# Side-chain swaps in a nanobody against oligo-1,6-glucosidase

The site on this oligo-1,6-glucosidase, from a bioreactor metagenome, posed a mixed chemical problem. Its strands and loops placed aromatic and aliphatic side chains among polar groups, so a binder had to cover greasy surface without burying hydrogen-bonding groups unpartnered. All structures and outcomes here came from computational prediction, not from experiment.

Target sequence, possibly one domain of the enzyme: MSHYKHLIRLRKAQPVYAEGTFELILKNHPQVFAYLRKSDTKQVLVLTNLSRNPCQVDLPTRVANKKWQLLSTNTADMPAVAKRLQMQPYDAWVFEEIG

Starting nanobody: QVQLVESGGGLVQAGDSLRLSCAASGRISSDYLLAWFRQAPGKEREFVAAIPWGVDSAYYADSVRGRFTISKDNAKNTVNLRMNSLKSEDTAIYYCAAVDLLRPFPLLNPGDYDYWGQGTQVTVSS

Predicted complex (target, then binder):
């Protein structure tokens, strides 16, 4: 069964992060690949549920307490960052820090 | 520029093990993600496993979790896939792929990967 969903790109500001750093998060989560892309002024949060099963994600407080806007998603539900998130099968989300 | 060459494919029986290797040429920075995809006849390429070059965390599709192990050898510039308990549904061409994580992207879309090997056939007979 195909698990690919089309990515919906909501914004185009990607090149600014080329000079930033990579930080893996949620290292203990068996289903979710998640990381931060950081520059001096902004962060991007990427989350992908690699499983056909829904799952819960508990974000680190330092991540959850920031303000985020959705850059890209493969779901119509328009997710938002919260301390606890519900991800459906194969959900893939990219958020950019605002403010 | 990165070039990728897969090896280790073959014909095996269900329940057997097989080890694939992907040799990378060129410079691979710690910000790269290396992955295995596979394509069964008549189907689209699908994600199998991935490992960031700079860390030891590995990621797997559900269909292979617990049976397949992705690993890397930074000194040899290789990424490996040990496949245990093979099933007929694992029959596919297996591709090594790479992408630079300096840009955000979802892991599962083959169209977001910049570099691909030519593939190695794995056939699992019942």
């Amino acid at each position: 069964m195909s698990h690919y969903k089309h990515l919906i790109r909501l914004r185009k500001a990607q090149p600014v992060y080329a000079e930033g750093t990579f930080e893996l998060i949620l290292k203990n989560h068996p289903q979710v690949f998640a990381y931060l892309r950081k520059s001096d002024t902004k962060q991007v949060l990427v989350l992908t549920n690699l499983s056909r099963n829904p799952c819960q994600v508990d974000l680190p407080t330092r991540v959850a307490n920031k303000k985020w806007q959705l850059l890209s998603t493969n779901t119509a539900d328009m997710p938002a960052v919260a301390k606890r998130l519900q991800m459906q099968p194969y959900d893939a989300w990219v958020f950019e820090e605002i403010g | 520029q990165v070039q990728l060459v897969e090896s280790g494919g073959g014909l095996v029986q269900a329940g057997d093990s097989l080890r694939l290797s992907c040799a990378a040429s060129g410079r691979i920075s710690s910000d790269y993600l290396l992955a295995w995809f596979r394509q069964a006849p008549g189907k689209e390429r699908e994600f199998v496993a991935a490992i960031p070059w700079g860390v030891d965390s590995a990621y797997y599709a559900d269909s292979v979790r617990g049976r397949f192990t992705i690993s890397k050898d930074n000194a040899k510039n290789t990424v490996n896939l040990r496949m245990n308990s093979l099933k007929s549904e694992d029959t596919a061409i297996y591709y090594c792929a790479a992408v630079d994580l300096l840009r955000p992207f979802p892991l599962l879309n083959p169209g977001d990967y910049d570099y691909w090997g030519q593939g190695t056939q794995v056939t699992v007979s019942s």

Numbering ran sequentially along each chain, without an antibody scheme. The starting model placed much of the interface on the nanobody's CDR3 loop, with support from CDR2 and the framework. Each mutant was compared with the parent, the best design up to that point.

## L33T+Y59H

With L33T in CDR1 and Y59H in CDR2, the modelled interface deteriorated sharply. Binder Y59 had rested against target F33 and L50, while L33 only grazed target F33. The mutant could not be placed reliably. Both swaps reduced hydrophobicity near the same aromatic ring, a plausible cause, but their effects could not be separated.

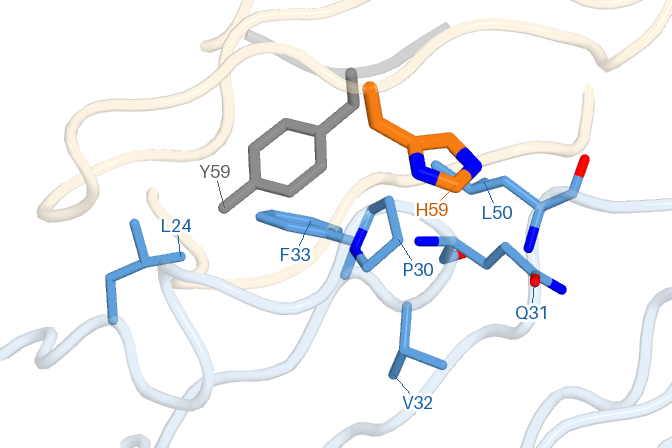
Y59H overlaid on the parent's pose near target F33 and L50, with the old side chain gray, the new one orange and target residues blue. The close-ups each come from a single predicted structure, whose polar contacts are dashed; the description keeps to bonds found in a majority of the models.

## F105V

F105V in CDR3 raised predicted affinity. The phenylalanine had only brushed target Y35 and V46, whereas valine made a backbone hydrogen bond to Y35. Binder L33 also settled against target F33. The smaller side chain probably let the loop approach the strand more closely. This mutant became the parent.

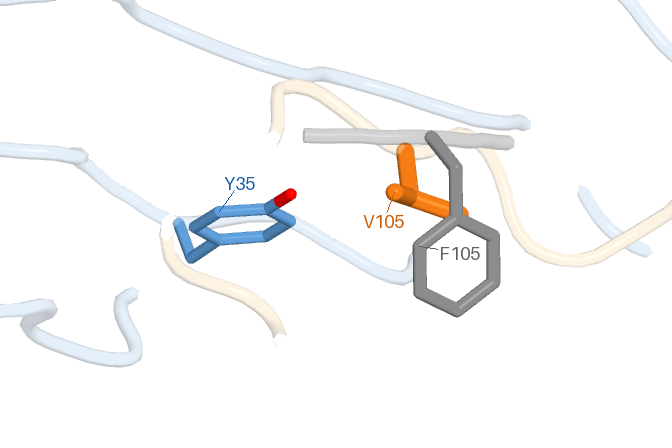
F105V beside target Y35.

## L102S

L102S in CDR3 left predicted affinity essentially unchanged. Leucine had contacted target A18, G20, T21 and R37, with a backbone hydrogen bond to R37. Serine instead lay against target Y17 and paired with it backbone to backbone. The new contacts apparently offset the lost ones, and the parent was retained.

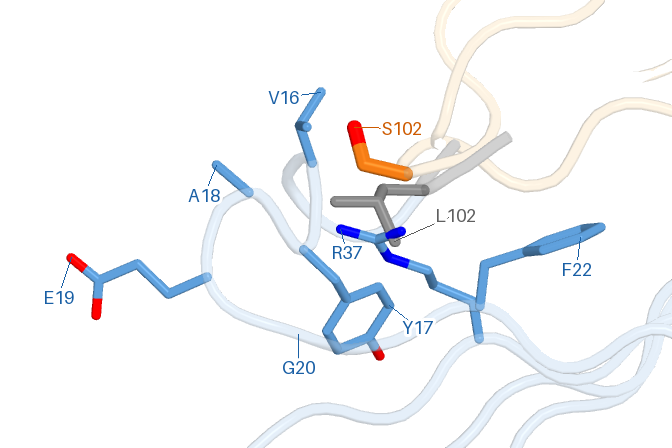
L102S with target Y17, A18, G20 and R37.

## L107F+D112N

The CDR3 pair L107F+D112N was computed to be strongly unfavorable. Binder L107 had nestled against target F33 and L50, and D112 had only skimmed target R9. No dependable binding mode emerged for the mutant. The larger ring may have crowded the patch, although the lost negative charge could also have contributed.

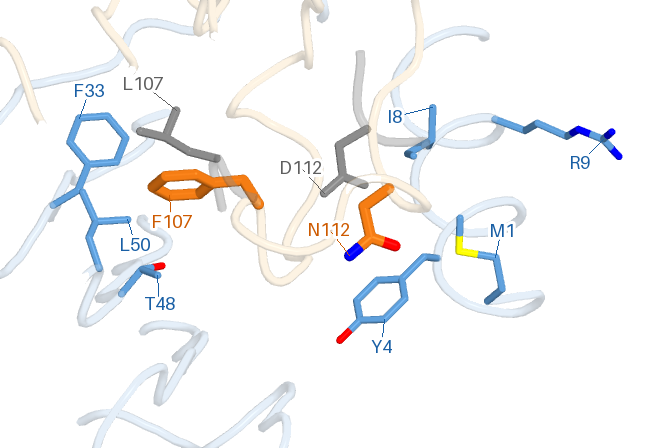
L107F+D112N with target R9, F33, T48 and L50.

## R103Y

Predicted affinity fell with R103Y in CDR3. Arginine and tyrosine both made a backbone hydrogen bond to target Y35, so the contacts did not explain the loss.

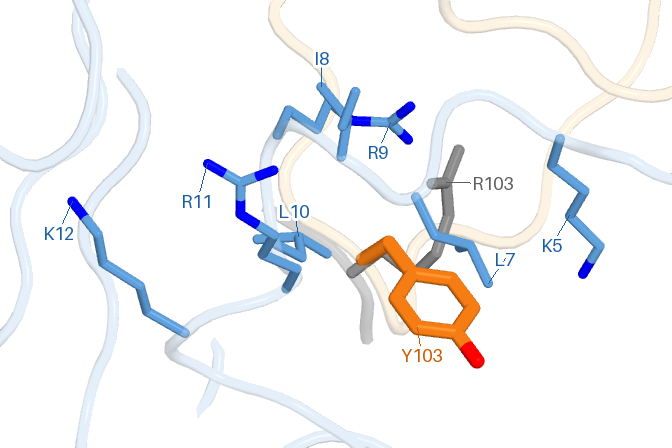
R103Y near target I8, R9, L10 and R11.

## S30R

S30R in CDR1 was computed to be about neutral. Serine and arginine alike made only glancing contact with target F22, suggesting a peripheral position where the added charge found no partner. The swap was not kept.

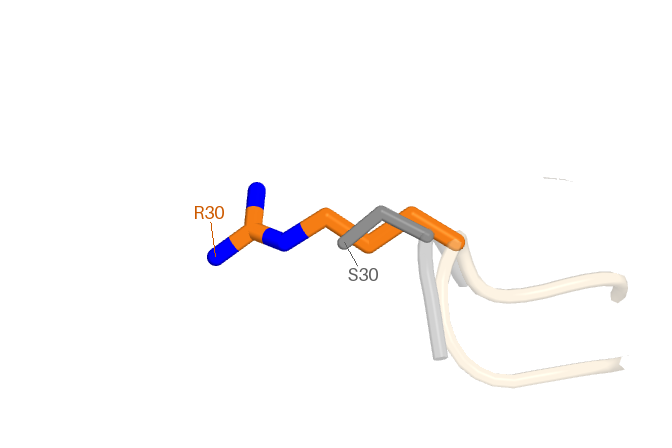
S30R, with no target residue close enough to be drawn.

## R103Y+N109M

The modelled interface deteriorated with R103Y+N109M, both in CDR3. Y103 kept the backbone hydrogen bond to target Y35 and now also leaned on target R11 and A18. Binder N109 had grazed target Y4, and methionine found no lasting contact. Since R103Y was also unfavorable alone, it may have accounted for the loss.

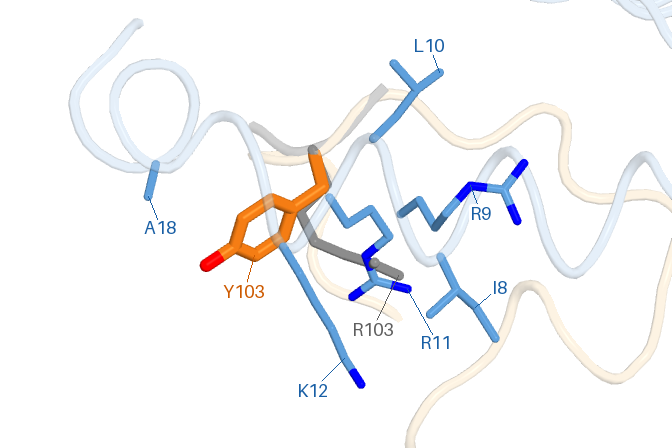
R103Y in the double mutant, near target R11 and A18.

## V105I

V105I in CDR3 made little difference to the modelled interface. Isoleucine preserved valine's backbone hydrogen bond to target Y35, suggesting that either β-branched side chain supported this loop geometry. Valine stayed in the parent.

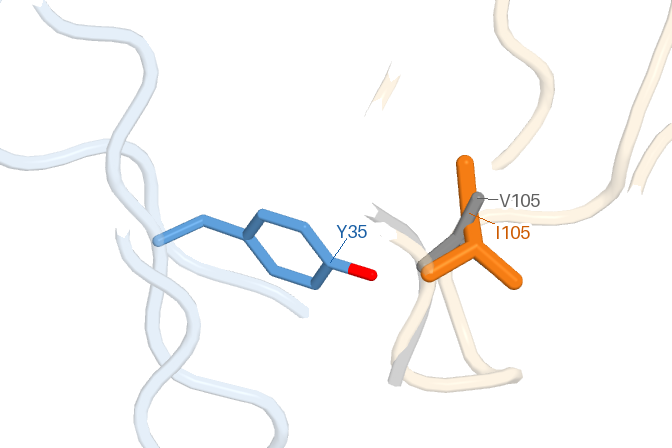
V105I beside target Y35.

## L108F

L108F in CDR3 lowered predicted affinity. Leucine had sat against target T48, L50 and Y90, and phenylalanine reached these plus Y4 and A92. Wider contact thus brought no benefit, perhaps because the rigid ring fitted less comfortably.

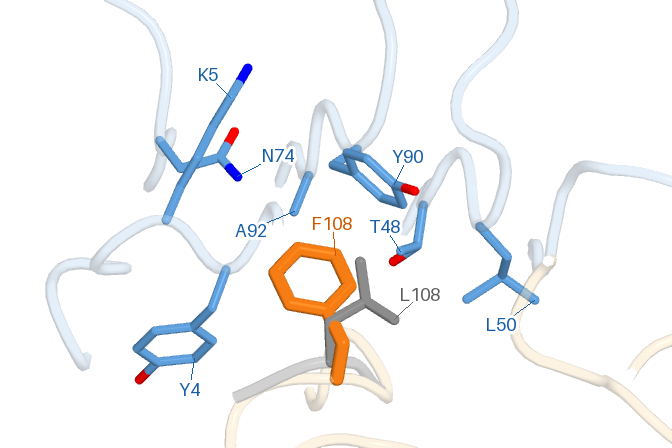
L108F among target Y4, T48, L50, Y90 and A92.

## L108G

L108G was computed to be unfavorable. Glycine gave up leucine's contacts with target T48, L50 and Y90 and made a backbone hydrogen bond to target Y4, while binder framework residue F47 met target L50. These gains apparently did not repay the loss of the nonpolar side chain.

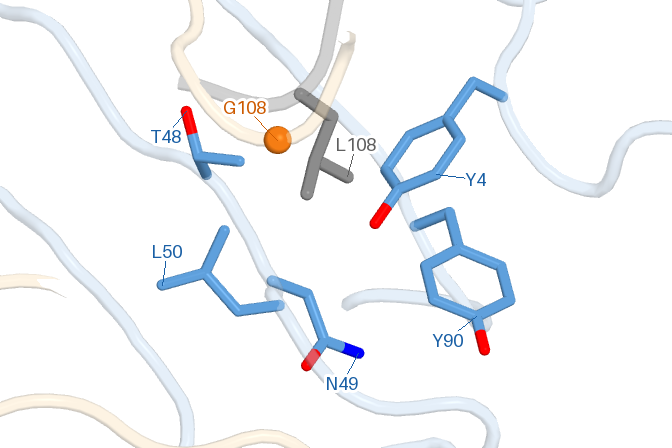
L108G near target Y4, T48, L50 and Y90.

## L107E

Predicted affinity fell steeply with L107E in CDR3. Leucine had covered target F33 and L50, and with glutamate the nanobody had no credible placement. Burying a carboxylate against these nonpolar residues would be costly. Together with the earlier phenylalanine mutant, this suggested a need for both hydrophobicity and suitable shape.

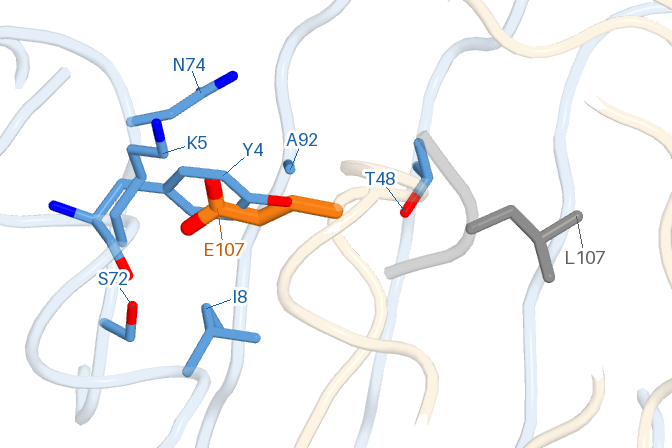
L107E overlaid on the parent's pose, near target Y4, T48 and A92.

## L108I

Under L108I, the modelled interface deteriorated. Isoleucine kept only target Y90 from leucine's contacts, losing T48 and L50, and binder L33 came away from target F33. As a larger residue, a smaller one and an isomer had all fared worse, leucine's particular shape seemed to matter.

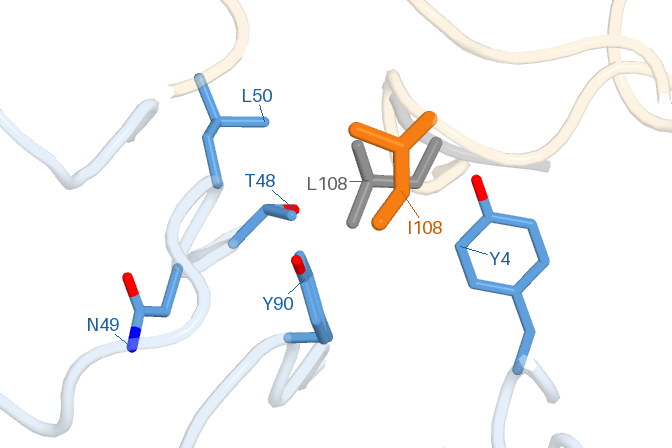
L108I near target T48, L50 and Y90.

## S57N+P106S

S57N in CDR2 with P106S in CDR3 raised predicted affinity markedly. S57 had scarcely reached target L24 and K27, whereas asparagine rested on both. P106 had contacted target A92, and serine instead made a backbone hydrogen bond to target T48. The nanobody shifted, bringing its V55 onto target L24.

Longer reach at position 57 and a freer backbone at 106 could each have helped, but neither swap was tested alone. Both were carried into the new parent.

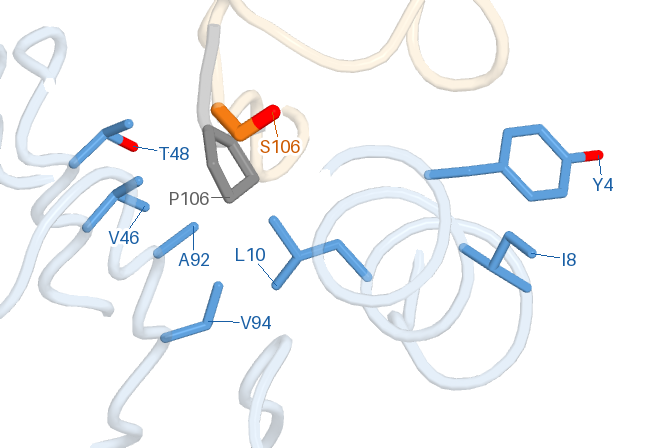
P106S in the double mutant, near target T48 and A92.

## P104L

The modelled interface improved with P104L in CDR3. Proline had lain against target V94, while leucine made a backbone hydrogen bond to target R37. The pose shifted again: binder V105 took over V94, and binder L101 gained contact with target F33 and a backbone hydrogen bond to R37. Backbone hydrogen bonds from binder R103 and V105 to target Y35, and from binder S106 to target T48, were lost.

Replacing proline frees an amide NH and loosens the backbone, which probably let the loop reseat. This mutant became the parent.

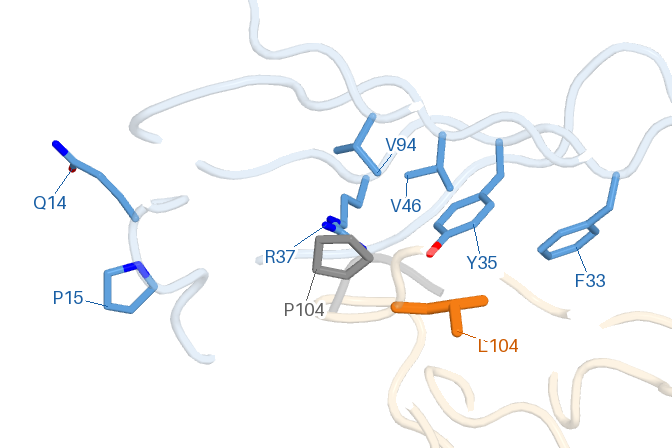
P104L near target Y35, R37 and V94.

## V105W

V105W in CDR3 was computed to be unfavorable. Valine had contacted target V94, and tryptophan added target R9, L71 and S72, while binder R103 gained a backbone hydrogen bond to target R37. The extra contacts did not explain the decline, but the earlier phenylalanine had also suggested that aromatic bulk suited this position poorly.

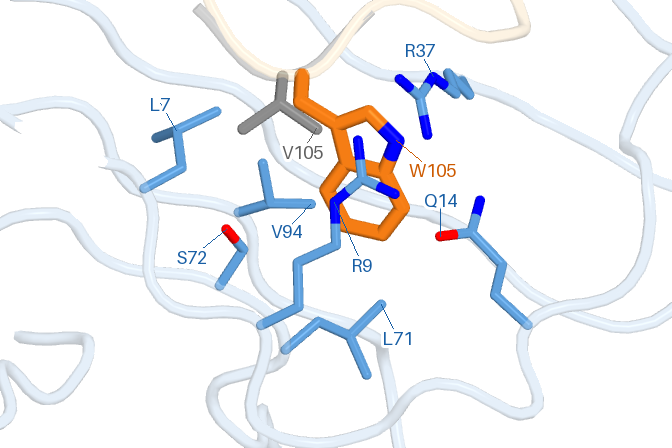
V105W among target R9, L71, S72 and V94.

## D31P

Predicted affinity dropped with D31P in CDR1. Aspartate had hovered at the edge of target G20, T21 and F22, while proline pressed against F22. Constraining the loop or removing its charge may have cost more than this contact returned.

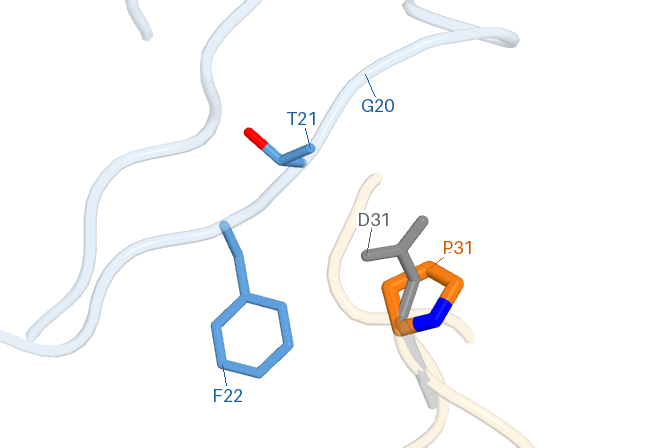
D31P beside target G20, T21 and F22.

## The resulting design and its interface

The best design carried S57N+P104L+F105V+P106S. Its modelled interface was confidently placed and much better than that of the starting nanobody.

Final sequence: QVQLVESGGGLVQAGDSLRLSCAASGRISSDYLLAWFRQAPGKEREFVAAIPWGVDNAYYADSVRGRFTISKDNAKNTVNLRMNSLKSEDTAIYYCAAVDLLRLVSLLNPGDYDYWGQGTQVTVSS

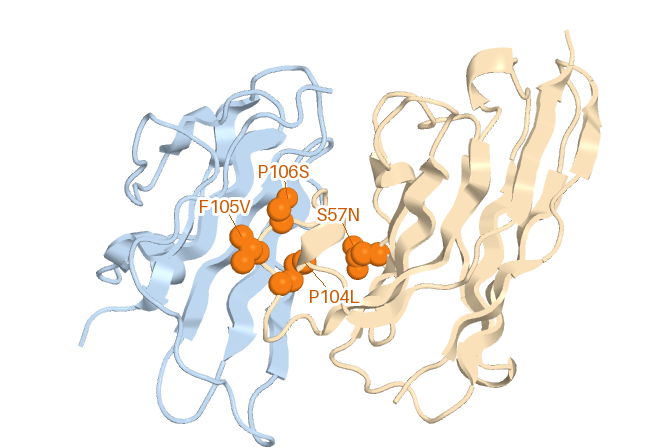
The final complex, with the target pale blue, the nanobody pale orange and the side chains that differ from the start as orange spheres.

The predictions favored an interface carried by aliphatic CDR3 side chains. Binder L107 covered target F33, T48 and L50, and L108 met target T48, L50 and Y90; leucine fared best at both. Binder L101 lay against target F22, F33 and Y35, and V105 against target V94. Position 105 preferred a modest β-branched residue, while 102 tolerated serine as well as leucine. Backbone hydrogen bonds linked binder L101, L102 and L104 to target R37, and binder L107 to target T48.

Outside CDR3, binder L33 and Y59 flanked target F33, V55 and N57 covered target L24, and framework D62 and R65 hydrogen-bonded to target S51 and the P30 backbone, respectively. These roles were not tested singly.

The predictions also favored leucine over proline at binder position 104, and N57 with S106 as a pair. They argued against negative charge at 107, aromatic swaps at 103, 105 and 108, proline at 31, and the pairs L33T+Y59H and L107F+D112N. Overall, they favored side chains that fitted this surface over those that merely touched more of it.